Side-chain substitutions in a nanobody against a teleost SH3 domain-binding glutamic acid-rich-like protein

Target sequence: MSVVVYFSSAGGSREVKQQQNEIFQFLDAKKIIYRTLDITQSPDLKDEMRKKVGNPSAIPPQVFNGDKYCGDYQAFFNAVEDGKPEKFFKL

Starting nanobody sequence: QVQLVESGGALVQPGGSLRLSCAASGFTFSGSFMRWYRQAPGKEREWVAYIGAYGLYTSYEDSVKGRFTISRDDARNTVYLQMNSLKPEDTAVYYCAKARFESGRYEVASWGQGTQVTVSS

A model of the two together, with the target as the first chain:
């Protein structure tokens, strides 16, 4: 099972774009294999993300490992700052 | 425990250059996000620059863009701030900082003791 990140290529705000990029850059630097799902490509992908999170108002980025929910940007950032990024990614 | 120790502050003339260092310990430095702030006399601390994990992403406050460069040396657990074309308004105590993200904003969790930069003729 690999890490999956739902994101928006449209980005919304500059802050959301930065947050998404921080997750990607972290995964790349740690050489963690992942794939991405761009929710702008289909309303089905946005609905899928929200159903899997269990929050109809969820916004990207959202991180999963297989069927397990890892968290959003706040959870990612704070896990990295706590020195526990592997726990966040459920590796 | 997190410790952040800034150094390199000095008195410099307008147009001069200065490089600040922040030695970090007590946490996993290479995977962390690091920030510089500054506080001018009588003012609140303001954010200056940000560097992401492994140095792949940087961001700057508008008034320092093109003059200041944040960098890191993960082997030495050190973050730097290269300051060029210094102006009197850059006079401040400079702090490096470690933050958390809460309620849609970054909140500083740890500060260093600061290093004084003074720009005057």
């Amino acid at each position: 099972m690999s890490v999956v990140v739902y994101f928006s290529s449209a980005g919304g705000s500059r802050e959301v774009k930065q947050q998404q990029n921080e997750i990607f850059q972290f995964l790349d630097a740690k050489k963690i294999i992942y794939r991405t799902l761009d929710i702008t490509q289909s309303p089905d992908l946005k609905d899928e993300m929200r159903k899997k999170v269990g929050n109809p108002s969820a916004i990207p980025p959202q991180v999963f490992n297989g069927d397990k929910y890892c968290g959003d940007y706040q959870a990612f950032f704070n896990a990295v700052e706590d020195g526990k990024p592997e726990k966040f990614f459920k590796l | 425990q997190v410790q952040l120790v800034e150094s390199g502050g000095a008195l410099v003339q307008p147009g001069g250059s200065l490089r600040l260092s922040c030695a970090a310990s007590g946490f996993t430095f290479s995977g962390s996000f690091m920030r510089w702030y500054r506080q001018a006399p009588g003012k609140e601390r303001e954010w200056v620059a940000y560097i992401g994990a492994y140095g792949l992403y940087t961001s700057y406050e508008d008034s320092v863009k093109g003059r200041f460069t944040i960098s890191r040396d993960d082997a030495r657990n050190t973050v730097y701030l290269q300051m060029n074309s210094l102006k009197p308004e850059d006079t401040a105590v400079y702090y490096c900082a470690k933050a958390r993200f809460e309620s849609g904003r970054y909140e500083v969790a740890s500060w260093g003791q600061g290093t004084q930069v003074t720009v005057s003729s």

The site on this SH3 domain-binding glutamic acid-rich-like protein comprised two helical stretches, R14 to K30 and Y73 to E81, and the adjoining loop. The binder's CDR2 faced the first stretch, while CDR1 and CDR3 faced the second. Residues are numbered sequentially along each chain, not by an antibody scheme.

All structures and effects on binding were computed, so they are plausible estimates rather than measurements. Each variant was made from, and compared with, the best design so far, called the parent sequence.

The first variant combined S to N at position 32 with Y to R at position 57. S32 had grazed target E81, while Y57 had rested against Q18 and Q25. The binder was predicted to hold the target far more loosely than the parent sequence did. It could not be placed reliably; loss of the ring's packing may have mattered, but the substitutions were not separated.

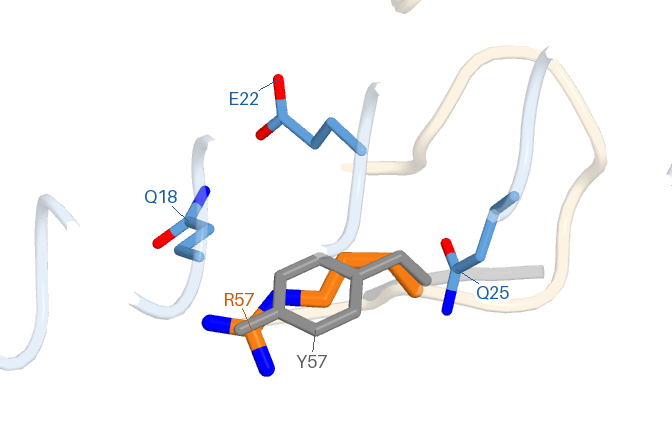
Y to R at position 57, overlaid on the parent's pose, with the old side chain gray, the new one orange and target Q18, E22 and Q25 blue. These views use one predicted model apiece and draw its polar contacts as dashes; a bond that most other predictions lack is treated as absent in the text.

Next came Y to F at position 54, where tyrosine had lain against target F26, A29 and K30. This variant was expected to associate less readily. Its position was uncertain, but since only a hydroxyl had been removed, that group presumably contributed.

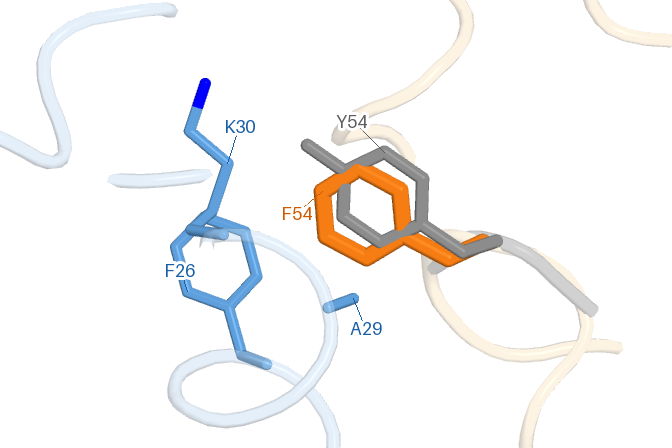
Y to F at position 54, overlaid on the parent's pose, with target F26, A29 and K30.

Y to W at position 54 offered the same target patch a larger ring system. The substitution decreased predicted affinity and left no dependable arrangement. Aromatic character alone was apparently insufficient here.

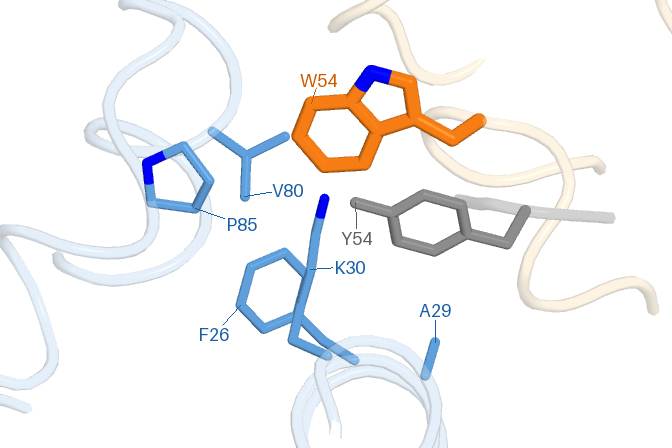
Y to W at position 54, with target F26, A29, K30, V80 and P85.

F to M at position 33 was paired with A to Y at position 53. F33 had contacted target F77, V80 and E81, with a backbone hydrogen bond to E81, and A53 had met F26. Computed affinity fell steeply. The geometry was unresolved; crowding by tyrosine and loss of the phenyl ring were both possible causes.

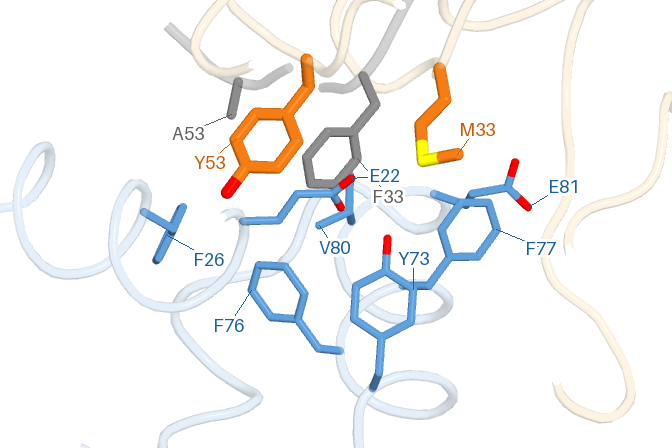
F to M at position 33 and A to Y at position 53, with target E22, F26, F77, V80 and E81.

F to M at position 33 was then combined with Y to W at position 54, replacing the rings that met target F77 and F26, respectively. The modelled hold was looser than that of the parent sequence. No trustworthy complex emerged, and because tryptophan had been unfavorable alone, methionine's share was unclear.

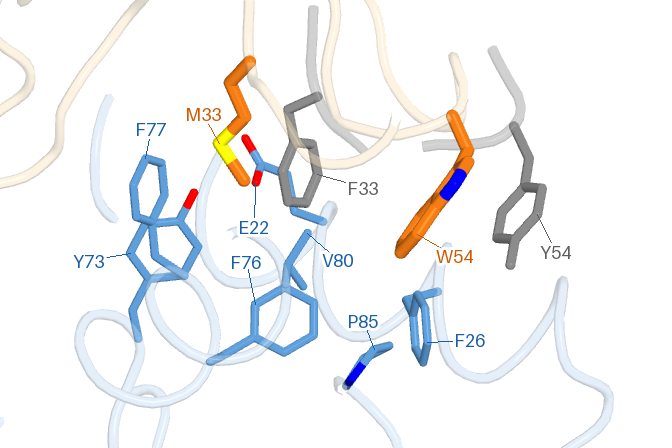
F to M at position 33 and Y to W at position 54, with target E22, F26, F77, V80 and P85.

A to L at position 99 enlarged a CDR3 residue that had only brushed target F77 and E81. The variant was predicted to associate far more readily and became the parent sequence. Leucine itself still scarcely reached the target. Elsewhere, binder Y50 gained target Q18, binder L56 gained F26, binder Y54 exchanged A29 and K30 for V80, and binder F33 lost its backbone hydrogen bond. Leucine may have acted indirectly, by supporting the binding loops.

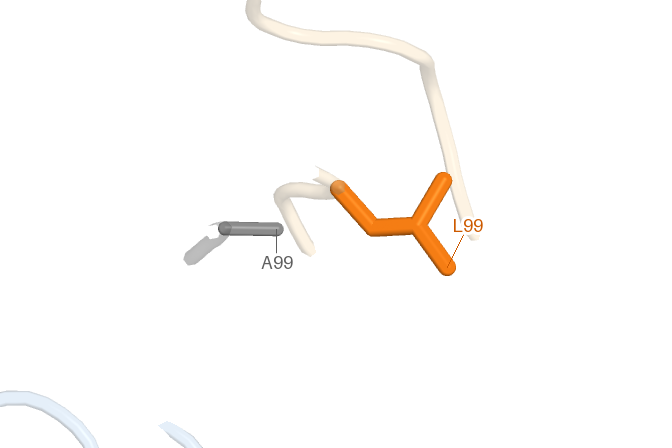
A to L at position 99, with no target residue near enough to draw.

F to M at position 101 replaced a ring lying against target Q19, Y73, Q74 and F77. Predicted affinity was essentially unaltered, and the parent sequence was kept. Methionine lost Q19 but retained the rest, including a backbone hydrogen bond to Q74, while binder G104 and Y106 gained target Q74 and E15, respectively. A flexible hydrophobic side chain seemed adequate.

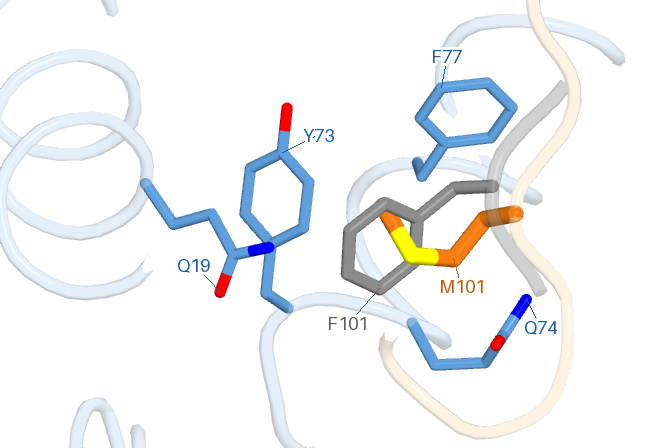
F to M at position 101, with target Q19, Y73, Q74 and F77.

F to V at position 33 shortened the side chain spanning target F77, V80 and E81. Computed affinity dropped sharply. Valine reached only F77, and binder Y106 lost its own contact with that residue, suggesting that the phenyl ring had held a hydrophobic cluster together.

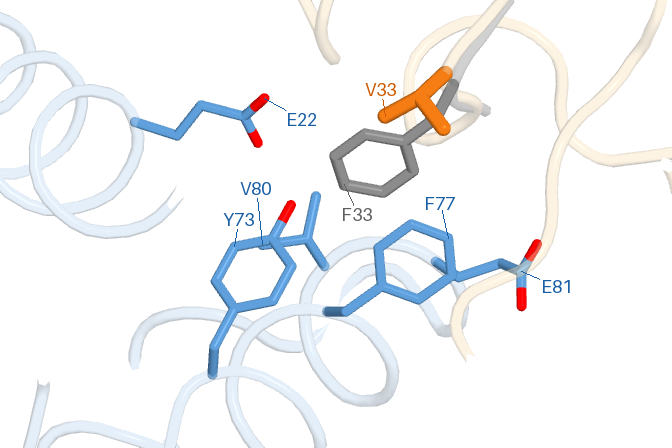
F to V at position 33, with target E22, Y73, F77, V80 and E81.

S to N at position 59 altered a residue in marginal contact with target Q18. The binder was predicted to hold on about as tightly as before, and serine stayed. Asparagine also merely skimmed Q18, consistent with a tolerant position at the rim.

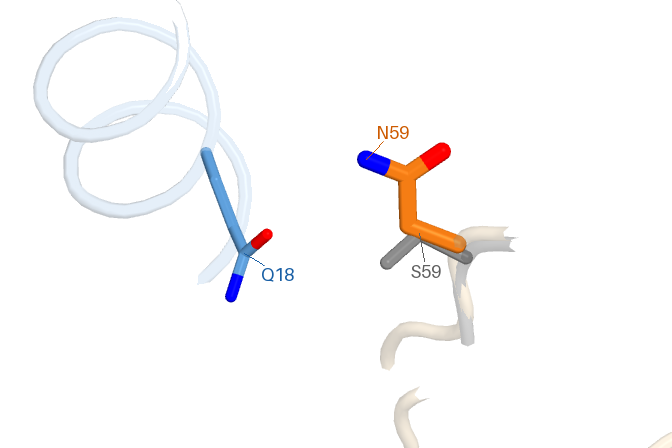
S to N at position 59, with target Q18.

Y to D at position 50 removed a tyrosine that had leaned on target Q18 and E22 and hydrogen-bonded to E22. The variant was expected to associate less readily. Aspartate hardly reached Q18; binder F33 lost target V80 and E81 and binder Y54 lost V80, although binder Y106 gained E15. A short acid was probably a poor partner for the acidic E22.

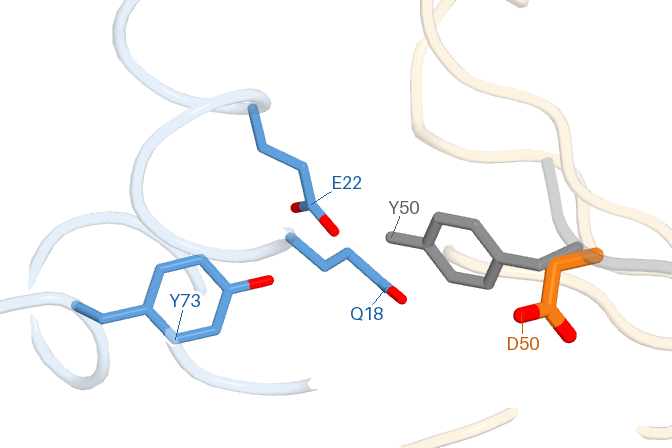
Y to D at position 50, with target Q18, E22 and Y73.

F to I at position 33 again replaced the ring facing target F77, V80 and E81. It greatly decreased predicted affinity, and the binder could not be positioned with confidence. As with valine, a branched aliphatic group seemed unable to stand in for a flat ring.

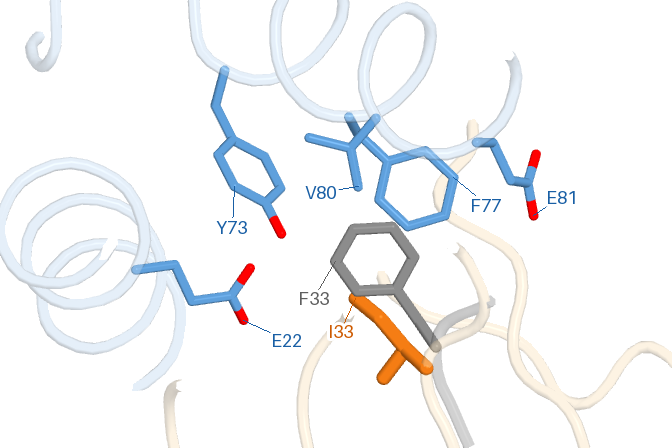
F to I at position 33, with target E22, Y73, F77, V80 and E81.

F to Y at position 33 accompanied F to M at position 101; both original rings had contacted target F77 and its neighbors. Computed affinity went down. Y33 kept target F77 and V80 but lost E81, and M101 lacked the Q19 contact and the backbone bond to Q74, although binder G104 bonded there instead. Since methionine alone had been neutral, the added hydroxyl was the likelier cause.

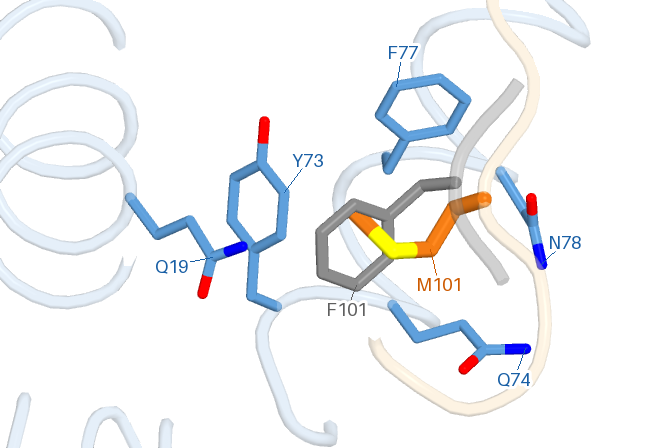
F to M at position 101, with target Q19, Y73, Q74, F77 and N78.

G to L at position 31 came with G to D at position 52. The first glycine had lightly touched target V80 and E81, and the second E22. The predicted hold was far looser, with no settled geometry. Aspartate might have repelled E22, or either side chain might have strained its loop.

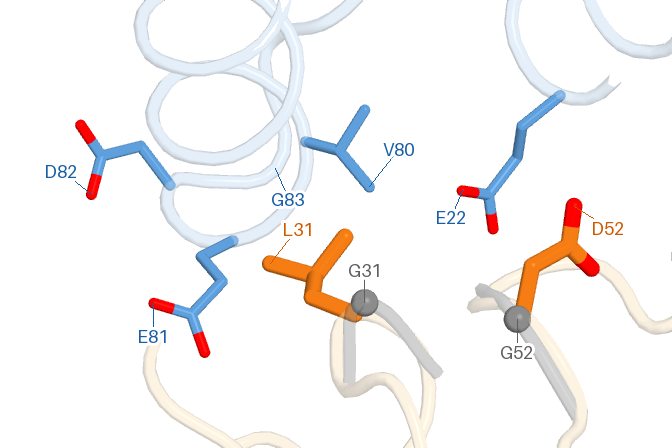
G to L at position 31 and G to D at position 52, overlaid on the parent's pose, with target E22, V80, E81, D82 and G83.

Y to R at position 50 was joined by S to T at position 103. Y50 had bonded to target E22, whereas S103 had just grazed Q74. The variant was modelled as associating far less readily. Arginine could in principle pair with glutamate, but no reliable structure supported this, and neither substitution was examined alone.

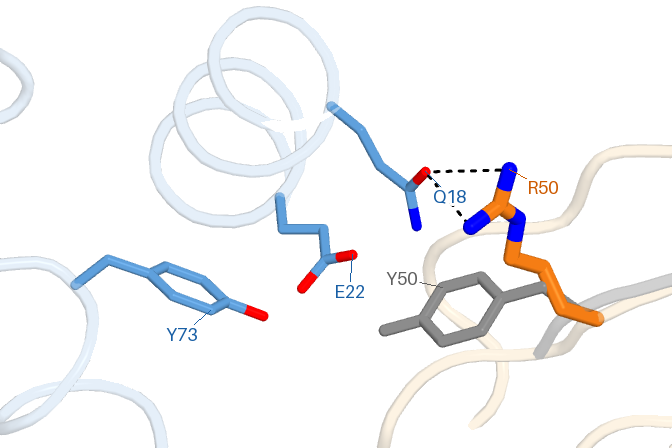
Y to R at position 50, with target Q18, E22 and Y73.

Y to L at position 50 put an aliphatic group where tyrosine had met target Q18 and E22. Predicted affinity decreased greatly, and the new contacts could not be established. Like aspartate, leucine lacks tyrosine's reach and its hydrogen-bond donor, which may explain both losses.

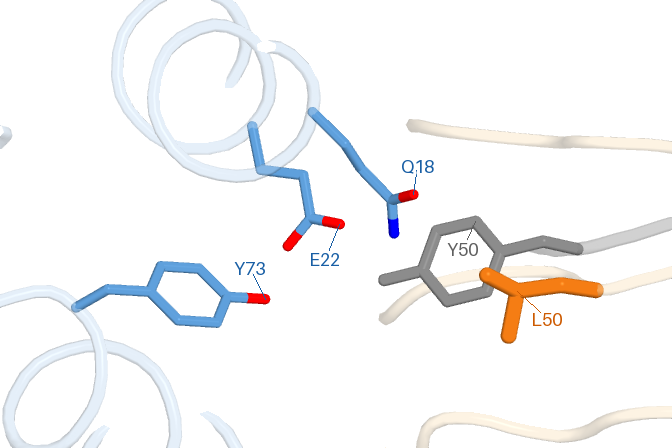
Y to L at position 50, with target Q18, E22 and Y73.

L to K at position 99 changed the residue on the fringe of target F77 and E81. Computed affinity fell a long way. No credible placement was obtained, but a charge would plausibly be costly if this position served nonpolar packing within the binder.

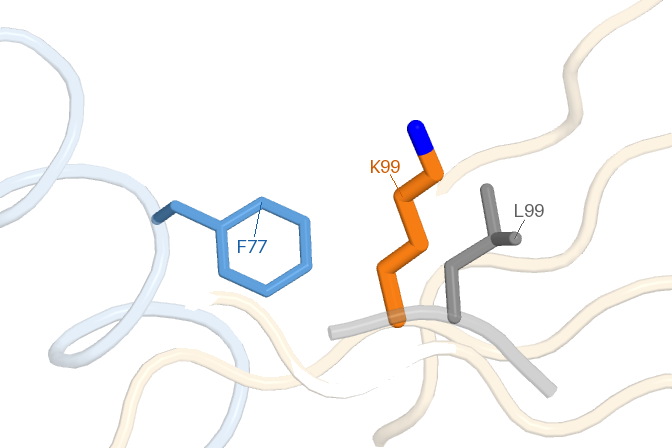
L to K at position 99, with target F77.

L to I at position 56 moved the branch point of a side chain resting on target F26 and A29. The binder was predicted to hold on more tightly, and this variant became the parent sequence. Isoleucine kept those contacts and added target Q25, as did binder Y57. Binder F33, Y50 and Y54 lost target E81, Q18 and V80, respectively, but a closer fit along the helix apparently outweighed this.

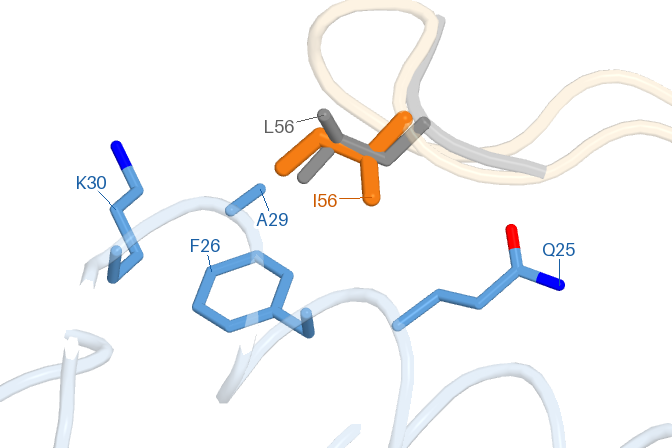
L to I at position 56, with target Q25, F26, A29 and K30.

G to T at position 31 was combined with F to M at position 101. Glycine had skirted target V80 and E81, while phenylalanine had covered Q19, Y73, Q74 and F77. The variant was expected to associate more readily, and both substitutions were kept. T31 lay against target E81 and hydrogen-bonded to its backbone. M101 gave up Q19 and the backbone bond to Q74, while binder F33, S59 and G104 gained target E81, Q18 and Q74, respectively. Methionine's earlier neutrality pointed to threonine as the cause, although threonine was never tried alone.

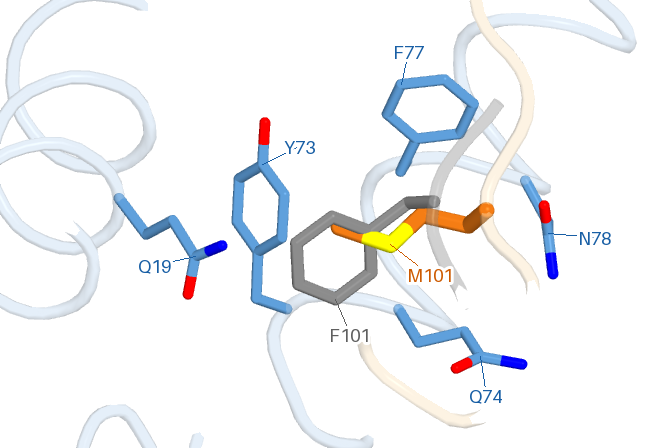
F to M at position 101 in the variant also carrying T31, with target Q19, Y73, Q74, F77 and N78.

This last variant was the best overall and was predicted to bind far better than the start. It carried G to T at position 31, L to I at position 56, A to L at position 99 and F to M at position 101.

Final nanobody sequence: QVQLVESGGALVQPGGSLRLSCAASGFTFSTSFMRWYRQAPGKEREWVAYIGAYGIYTSYEDSVKGRFTISRDDARNTVYLQMNSLKPEDTAVYYCAKLRMESGRYEVASWGQGTQVTVSS

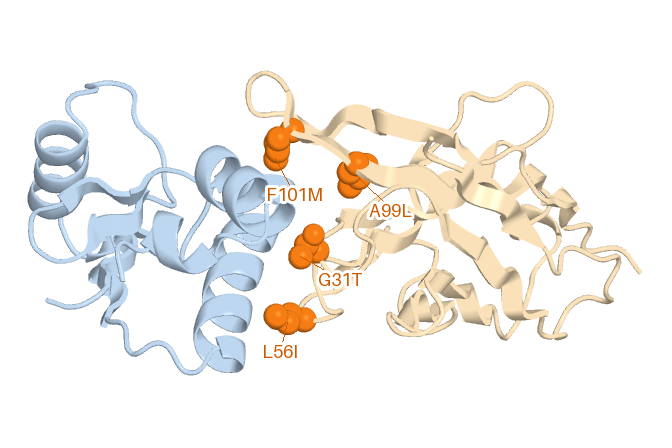
The final complex, with the target pale blue, the binder pale orange and side chains differing from the start as orange spheres.

Against this target, the predictions favored an aromatic center in the binder: phenylalanine at position 33 against target F77 and V80, tyrosine at position 50 bonding to E22, and tyrosine at position 54 beside F26. They preferred leucine at position 99, despite its scant direct contact, and isoleucine at position 56 along target Q25, F26 and A29. Threonine at position 31 probably helped by reaching the backbone of E81. Position 101 accepted phenylalanine or methionine, and position 59 serine or asparagine. Binder Y57 and Y106 supplied further packing, and binder D62 and K98 formed salt bridges with target R14 and E81, although none of these was varied alone.

The predictions disfavored branched aliphatic residues and probably tyrosine at position 33, aspartate or leucine at position 50, phenylalanine or tryptophan at position 54, and lysine at position 99.